# Minibinder design against a PBP domain-containing protein

The target was a PBP domain-containing protein from a Spirochaetota bacterium.

Target sequence: MKTIITLLALSLMAPLAAQETDIALIVNKAIAVEKISAQDVRDIFTAKKRSWDDSTAVKIVIQSKNLPSFFEKFLGMSDSSFKKLWLKLTLEGKAKAPTDLTSDTEVLKYVAENSGAIGYVKAAALTDAVKRVSVTE

Starting binder sequence: SPEARELLELAASSSEERLENLKAFFRQQSGSPEMADRFEEVIDRFIRVRRRSRRGGRRESREYRAAQRALLEFLQEYLDRLD

The predicted pose of the binder on its target:
Amino acid sequence: MKTIITLLALSLMAPLAAQETDIALIVNKAIAVEKISAQDVRDIFTAKKRSWDDSTAVKIVIQSKNLPSFFEKFLGMSDSSFKKLWLKLTLEGKAKAPTDLTSDTEVLKYVAENSGAIGYVKAAALTDAVKRVSVTE
Amino acid sequence: SPEARELLELAASSSEERLENLKAFFRQQSGSPEMADRFEEVIDRFIRVRRRSRRGGRRESREYRAAQRALLEFLQEYLDRLD
Repeated sequence: MKTIITLLALSLMAPLAAQETDIALIVNKAIAVEKISAQDVRDIFTAKKRSWDDSTAVKIVIQSKNLPSFFEKFLGMSDSSFKKLWLKLTLEGKAKAPTDLTSDTEVLKYVAENSGAIGYVKAAALTDAVKRVSVTE
Repeated sequence: SPEARELLELAASSSEERLENLKAFFRQQSGSPEMADRFEEVIDRFIRVRRRSRRGGRRESREYRAAQRALLEFLQEYLDRLD
């Protein structure tokens, strides 16, 4: 009566190959936020929300070349639409353009060193120098 | 294009400070230092010629329209590169 249970364990090992590009949203450790709504993420990256609840200024960092999938996945925007929006916002004087960096290492350093900073990296690149936040619907 | 014209109209009504700050926008776009250099040249001319046209005569007005066309052409080229 012991032969049936052994076969089920092997079928559960297949899903790991599907996790190759997971993007982690990160903030400076001083920011008292653990979860951010999907709407707040959109509002932050489109300059509709420019301060944290403690009045600290939001500082946006992006990786438009290294992680272009962020814009569609998290903002529902193409890279080109995001850049067009920010060109317009800059001309209108409504916000300062995001800092655009080219590596996870640069983004981790920027977010660790700047209070109010929010950015994103590959989840595999996370360090304890920054705080990962989860996105709620 | 309608988008490039909208951006030109925003630039035409923008302060010199905002136009100067826009140089950083193009400089921060990774991978195109030539585009940033061209923008700086175009926007410096636009600022200078707009300033003169506000009290100038017919020649200054022609120079301003030429500076507007150069800025529009740049903006259209930038938008085309994004697509």

All structures and binding outcomes here were computed, and none was measured in an experiment.

## Around target L91

The complex with the binder bearing S14A was predicted to be about as tight as the starting one. Binder S14, in the loop after helix 1, had hydrogen-bonded to the backbone of target L91, whereas alanine only grazed that residue. The bond apparently mattered little. The starting design remained the template, the best design so far and the basis for the next candidate.

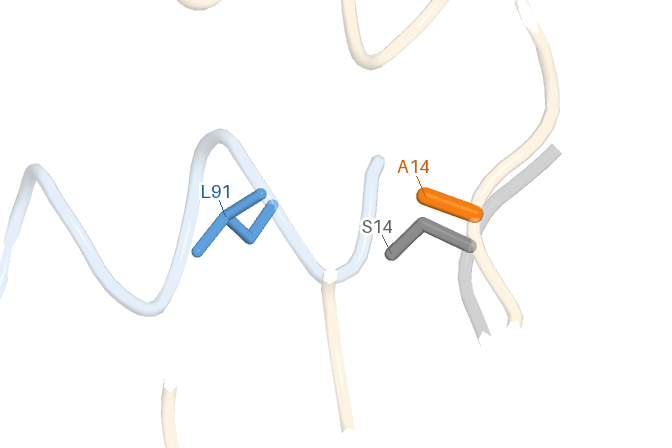
S14A beside target L91, with the old side chain in gray, the new one in orange and the target in blue. The close-ups each come from a single predicted structure, whose polar contacts are dashed; the description keeps to bonds found in a majority of the models.

A11L, in helix 1, hurt predicted binding. Leucine rested against target L91, which alanine had scarcely reached, but binder S14 and R18 lost their hydrogen bonds to the target backbone. The extra bulk may have shifted its neighbors, and the mutation was dropped.

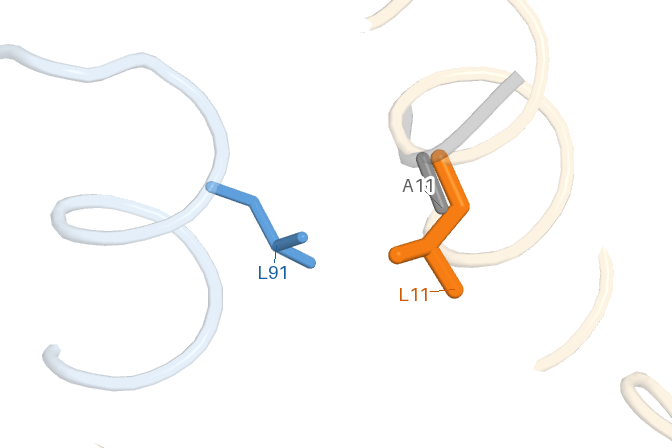
A11L beside target L91.

Modelled binding after L7M+L22I was about the same. In helix 1, methionine kept target L87 and L91 and traded K88 for K84, while isoleucine in helix 2 met the same target residues as before: L87, T90 and L91. Both replacements were hydrophobic, which probably kept this patch covered. The template did not change.

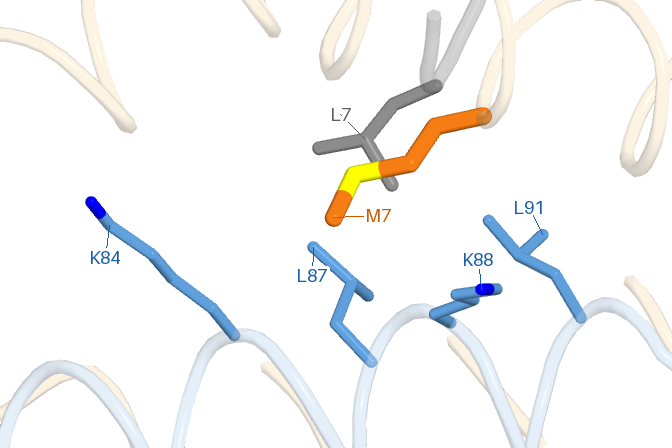
L7M among target K84, L87, K88 and L91.

## Along the target helix from S80 to E92

Under E6D+L82F, computed binding was worse. The shorter aspartate in helix 1 lost the salt bridge to target K88, and phenylalanine in helix 4 kept target S80 and K83 but let go of K84. Either loss could have been responsible, and neither mutation was kept.

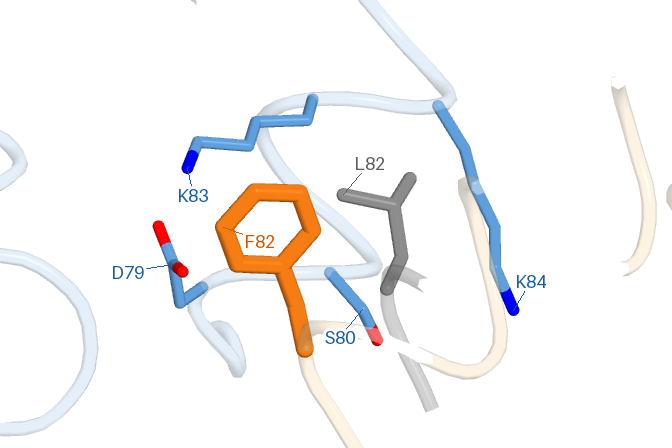
L82F near target D79, S80, K83 and K84.

Following F26W, predicted binding was reduced. Binder F26 in helix 2 had leaned on target L87, but tryptophan found no stable contact with the target. The larger ring seemed to fit poorly, so the template kept phenylalanine.

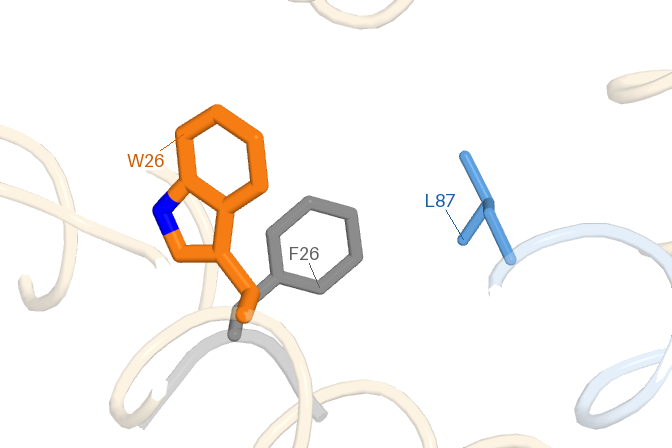
F26W beside target L87.

L22Y was worth a look, because it impaired modelled binding. Tyrosine still met target L87 and T90 but no longer L91. Binder L7 also lost target L91, and binder F26 lost target L87. Despite new contacts farther along helix 2, the bulky ring probably disturbed the packing around these leucines, and it was set aside.

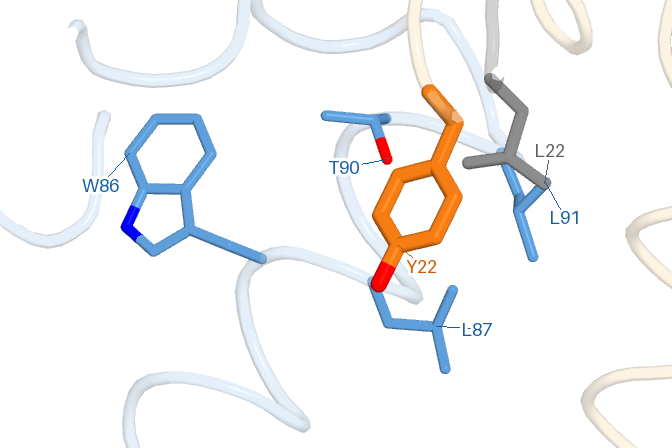
L22Y among target W86, L87, T90 and L91.

The complex with the binder bearing L7F+R18V was predicted to be tighter than with the template. Phenylalanine retained target L87, K88 and L91 and added K84. In helix 2, arginine had lain against target E92 and G93 and hydrogen-bonded to the E92 backbone, whereas valine settled on target L91. Better nonpolar coverage was a plausible cause, though this candidate alone could not separate the mutations. It became the template.

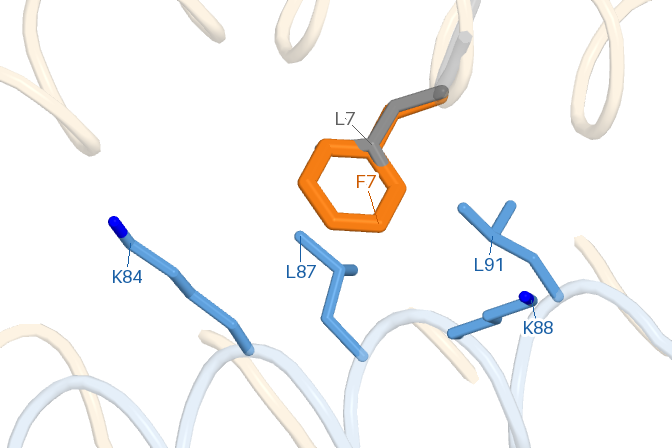
L7F among target K84, L87, K88 and L91.

L10H, in helix 1, hurt computed binding and was not kept. Histidine touched target L91 and E92 just as leucine had, so the contacts did not explain the result. A more polar side chain may simply have been a poorer partner for the target leucine.

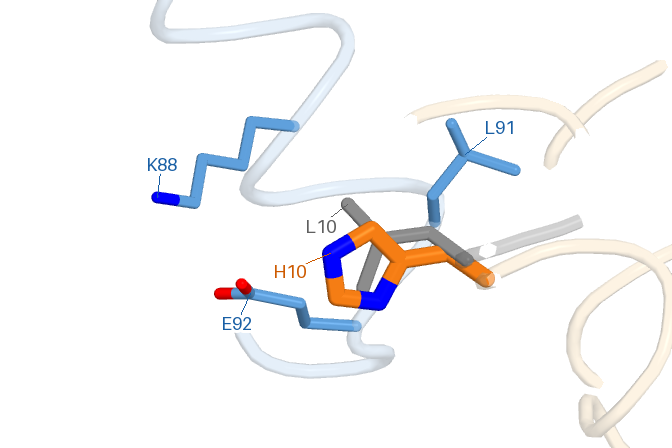
L10H near target K88, L91 and E92.

## Binder helix 2 and the target loops

Predicted binding after A11G+F25Y was weaker. Glycine, like alanine, hardly reached target L91. Binder F25 in helix 2 had contacted target W86, L87 and A97, but tyrosine held only A97. Its hydroxyl may have been unwelcome on that nonpolar surface, or glycine may have destabilized helix 1. Both mutations were discarded.

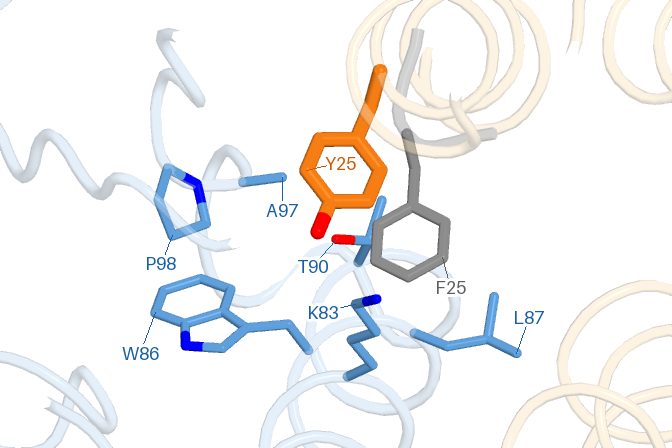
F25Y near target W86, L87, A97 and their neighbors.

Under Q29F, modelled binding was better. Glutamine in helix 2 had offered a hydrogen bond to target D100, while phenylalanine nestled among target I62, K83, P98 and D100. Burying a ring against this broader surface probably outweighed the lost bond. The template now carried L7F+R18V+Q29F.

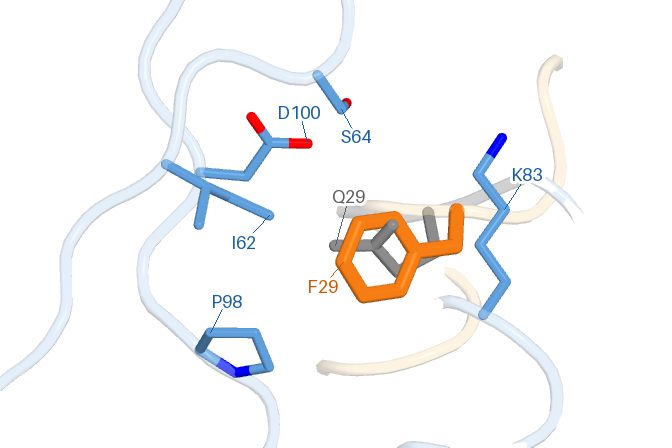
Q29F among target I62, S64, K83, P98 and D100.

## The target lysines and the rim of the interface

Following E6Q+L82G, predicted binding was greatly reduced. Neutral glutamine could not keep the salt bridge to target K88, and glycine gave up the leucine's packing against target S80, K83 and K84. As with E6D+L82F, the two effects could not be separated, and the candidate was dropped.

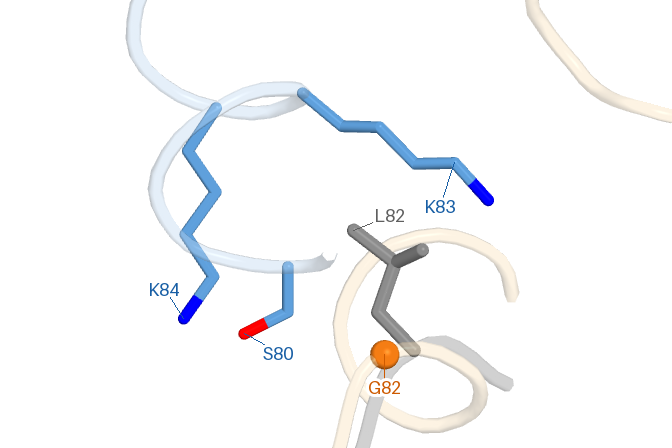
L82G near target S80, K83 and K84.

S14A was worth a second look, because it left computed binding about level on this template too. The hydrogen bond to the backbone of target L91 again disappeared, supporting the view that it was dispensable. The template retained serine.

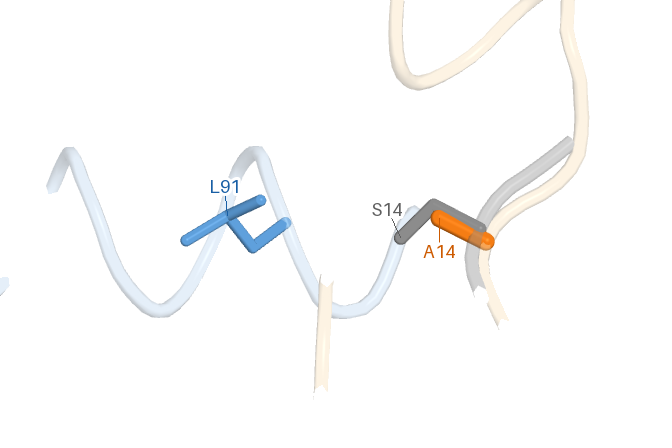
S14A next to target L91.

The complex with the binder bearing L10N+V18F was predicted to be far looser than with the template. Asparagine lost hold of target L91 and E92, while phenylalanine touched target L91 and G93 as valine had. The salt bridges from binder E3 and E6 to target K84 and K88 also vanished, suggesting that helix 1 sat less well. Neither mutation was carried forward.

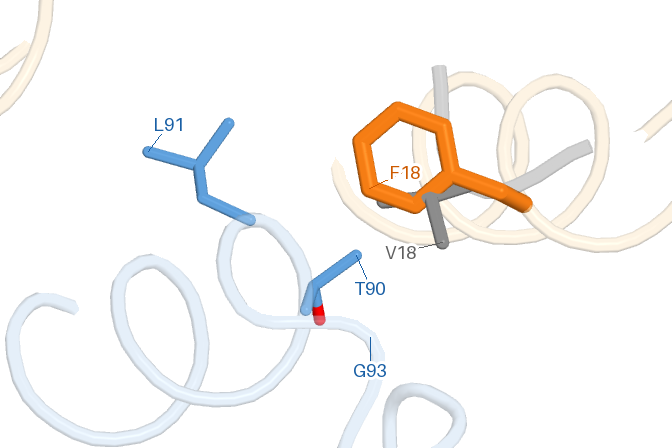
V18F near target T90, L91 and G93.

E3Y+L22H hurt modelled binding badly. Tyrosine in helix 1 still lay against target K84 but could not form the glutamate's salt bridge. Histidine kept target T90 and L91, added L87 and hydrogen-bonded to T90. These gains presumably failed to offset the lost charge pair, the burial of a polar ring, or both. The template stood.

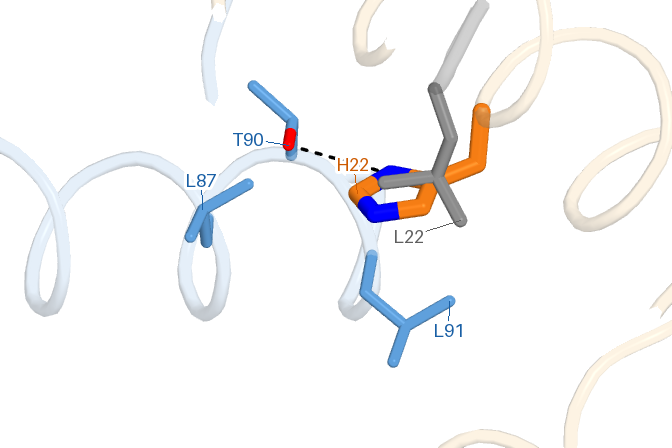
L22H among target L87, T90 and L91.

## On and beside the target leucine patch

Predicted binding after F7L was about the same. The restored leucine covered target L87, K88 and L91, as phenylalanine did in this template. This suggested that R18V had supplied most of the gain from L7F+R18V, although the reversal was tested with Q29F present. Binder F7 stayed in place.

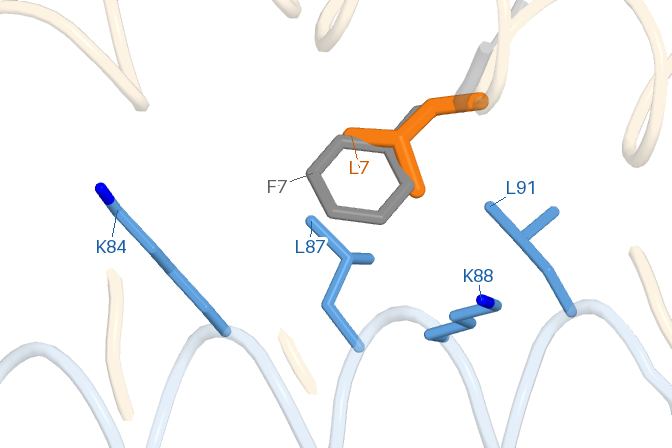
F7L among target K84, L87, K88 and L91.

Under V18F alone, computed binding was far worse. The ring left target L91, kept G93 and reached T90, A95 and K96, while binder Q28 lost its hydrogen bond to the backbone of target D100. Even a new salt bridge from binder E17 to target K96 did not compensate. The site appeared to suit a compact side chain, and valine was retained.

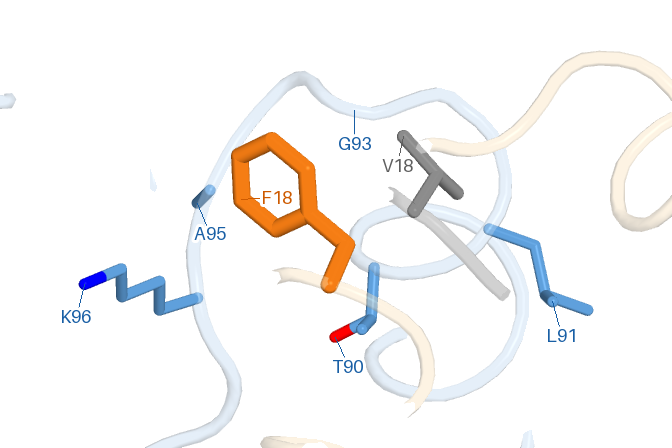
V18F among target T90, L91, G93, A95 and K96.

Following L10H+F26W, predicted binding was sharply reduced. Histidine kept the leucine's contacts and added a hydrogen bond to target E92, and tryptophan reached target K83 as well as L87. However, binder N21, L22 and Y78 lost contact with target K96, T90 and L87, respectively. Each mutation had been unfavorable alone, so both probably contributed, and neither was kept.

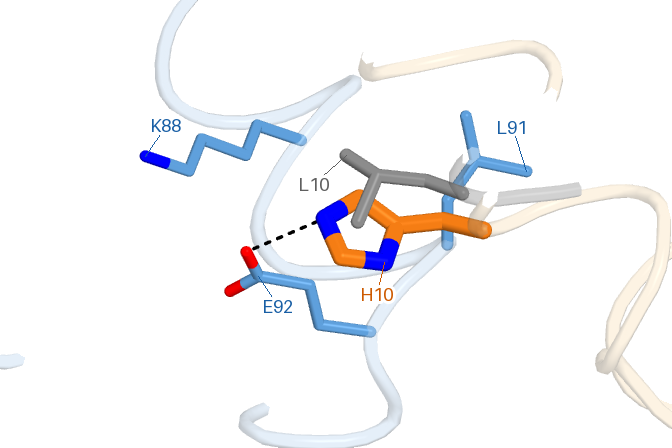
L10H beside target K88, L91 and E92.

## The interface as a whole

The best design was L7F+R18V+Q29F. It was predicted to bind far better than the starting binder, and its interface was modelled with confidence.

Final binder sequence: SPEAREFLELAASSSEEVLENLKAFFRQFSGSPEMADRFEEVIDRFIRVRRRSRRGGRRESREYRAAQRALLEFLQEYLDRLD

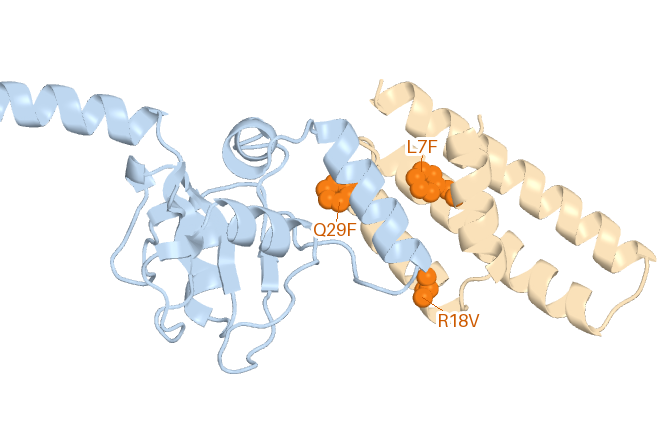
The final complex, with the target in pale blue, the binder in pale orange and the side chains changed by L7F+R18V+Q29F as orange spheres.

The predictions favored closely fitting hydrophobic side chains around target L87 and L91. On the binder, that meant leucine or phenylalanine at position 7, leucine at 10, compact valine at 18, leucine at 22 and phenylalanine at 25 and 26. Methionine at 7 and isoleucine at 22 were tolerated together. The clearest gain from a single mutation came from phenylalanine at 29, which extended the packing to target I62, K83 and P98.

At the rim, the favored designs kept binder E3 and E6 paired with target K84 and K88, and binder L82 against the target helix, although these positions were changed only in double mutants. The hydrogen bond from binder S14 appeared optional.

The predictions argued against extra bulk at binder positions 11, 18, 22 and 26, and against polar replacements at 10 and probably 22 and 25. New contacts or hydrogen bonds were not enough to improve modelled binding when the surrounding fit suffered.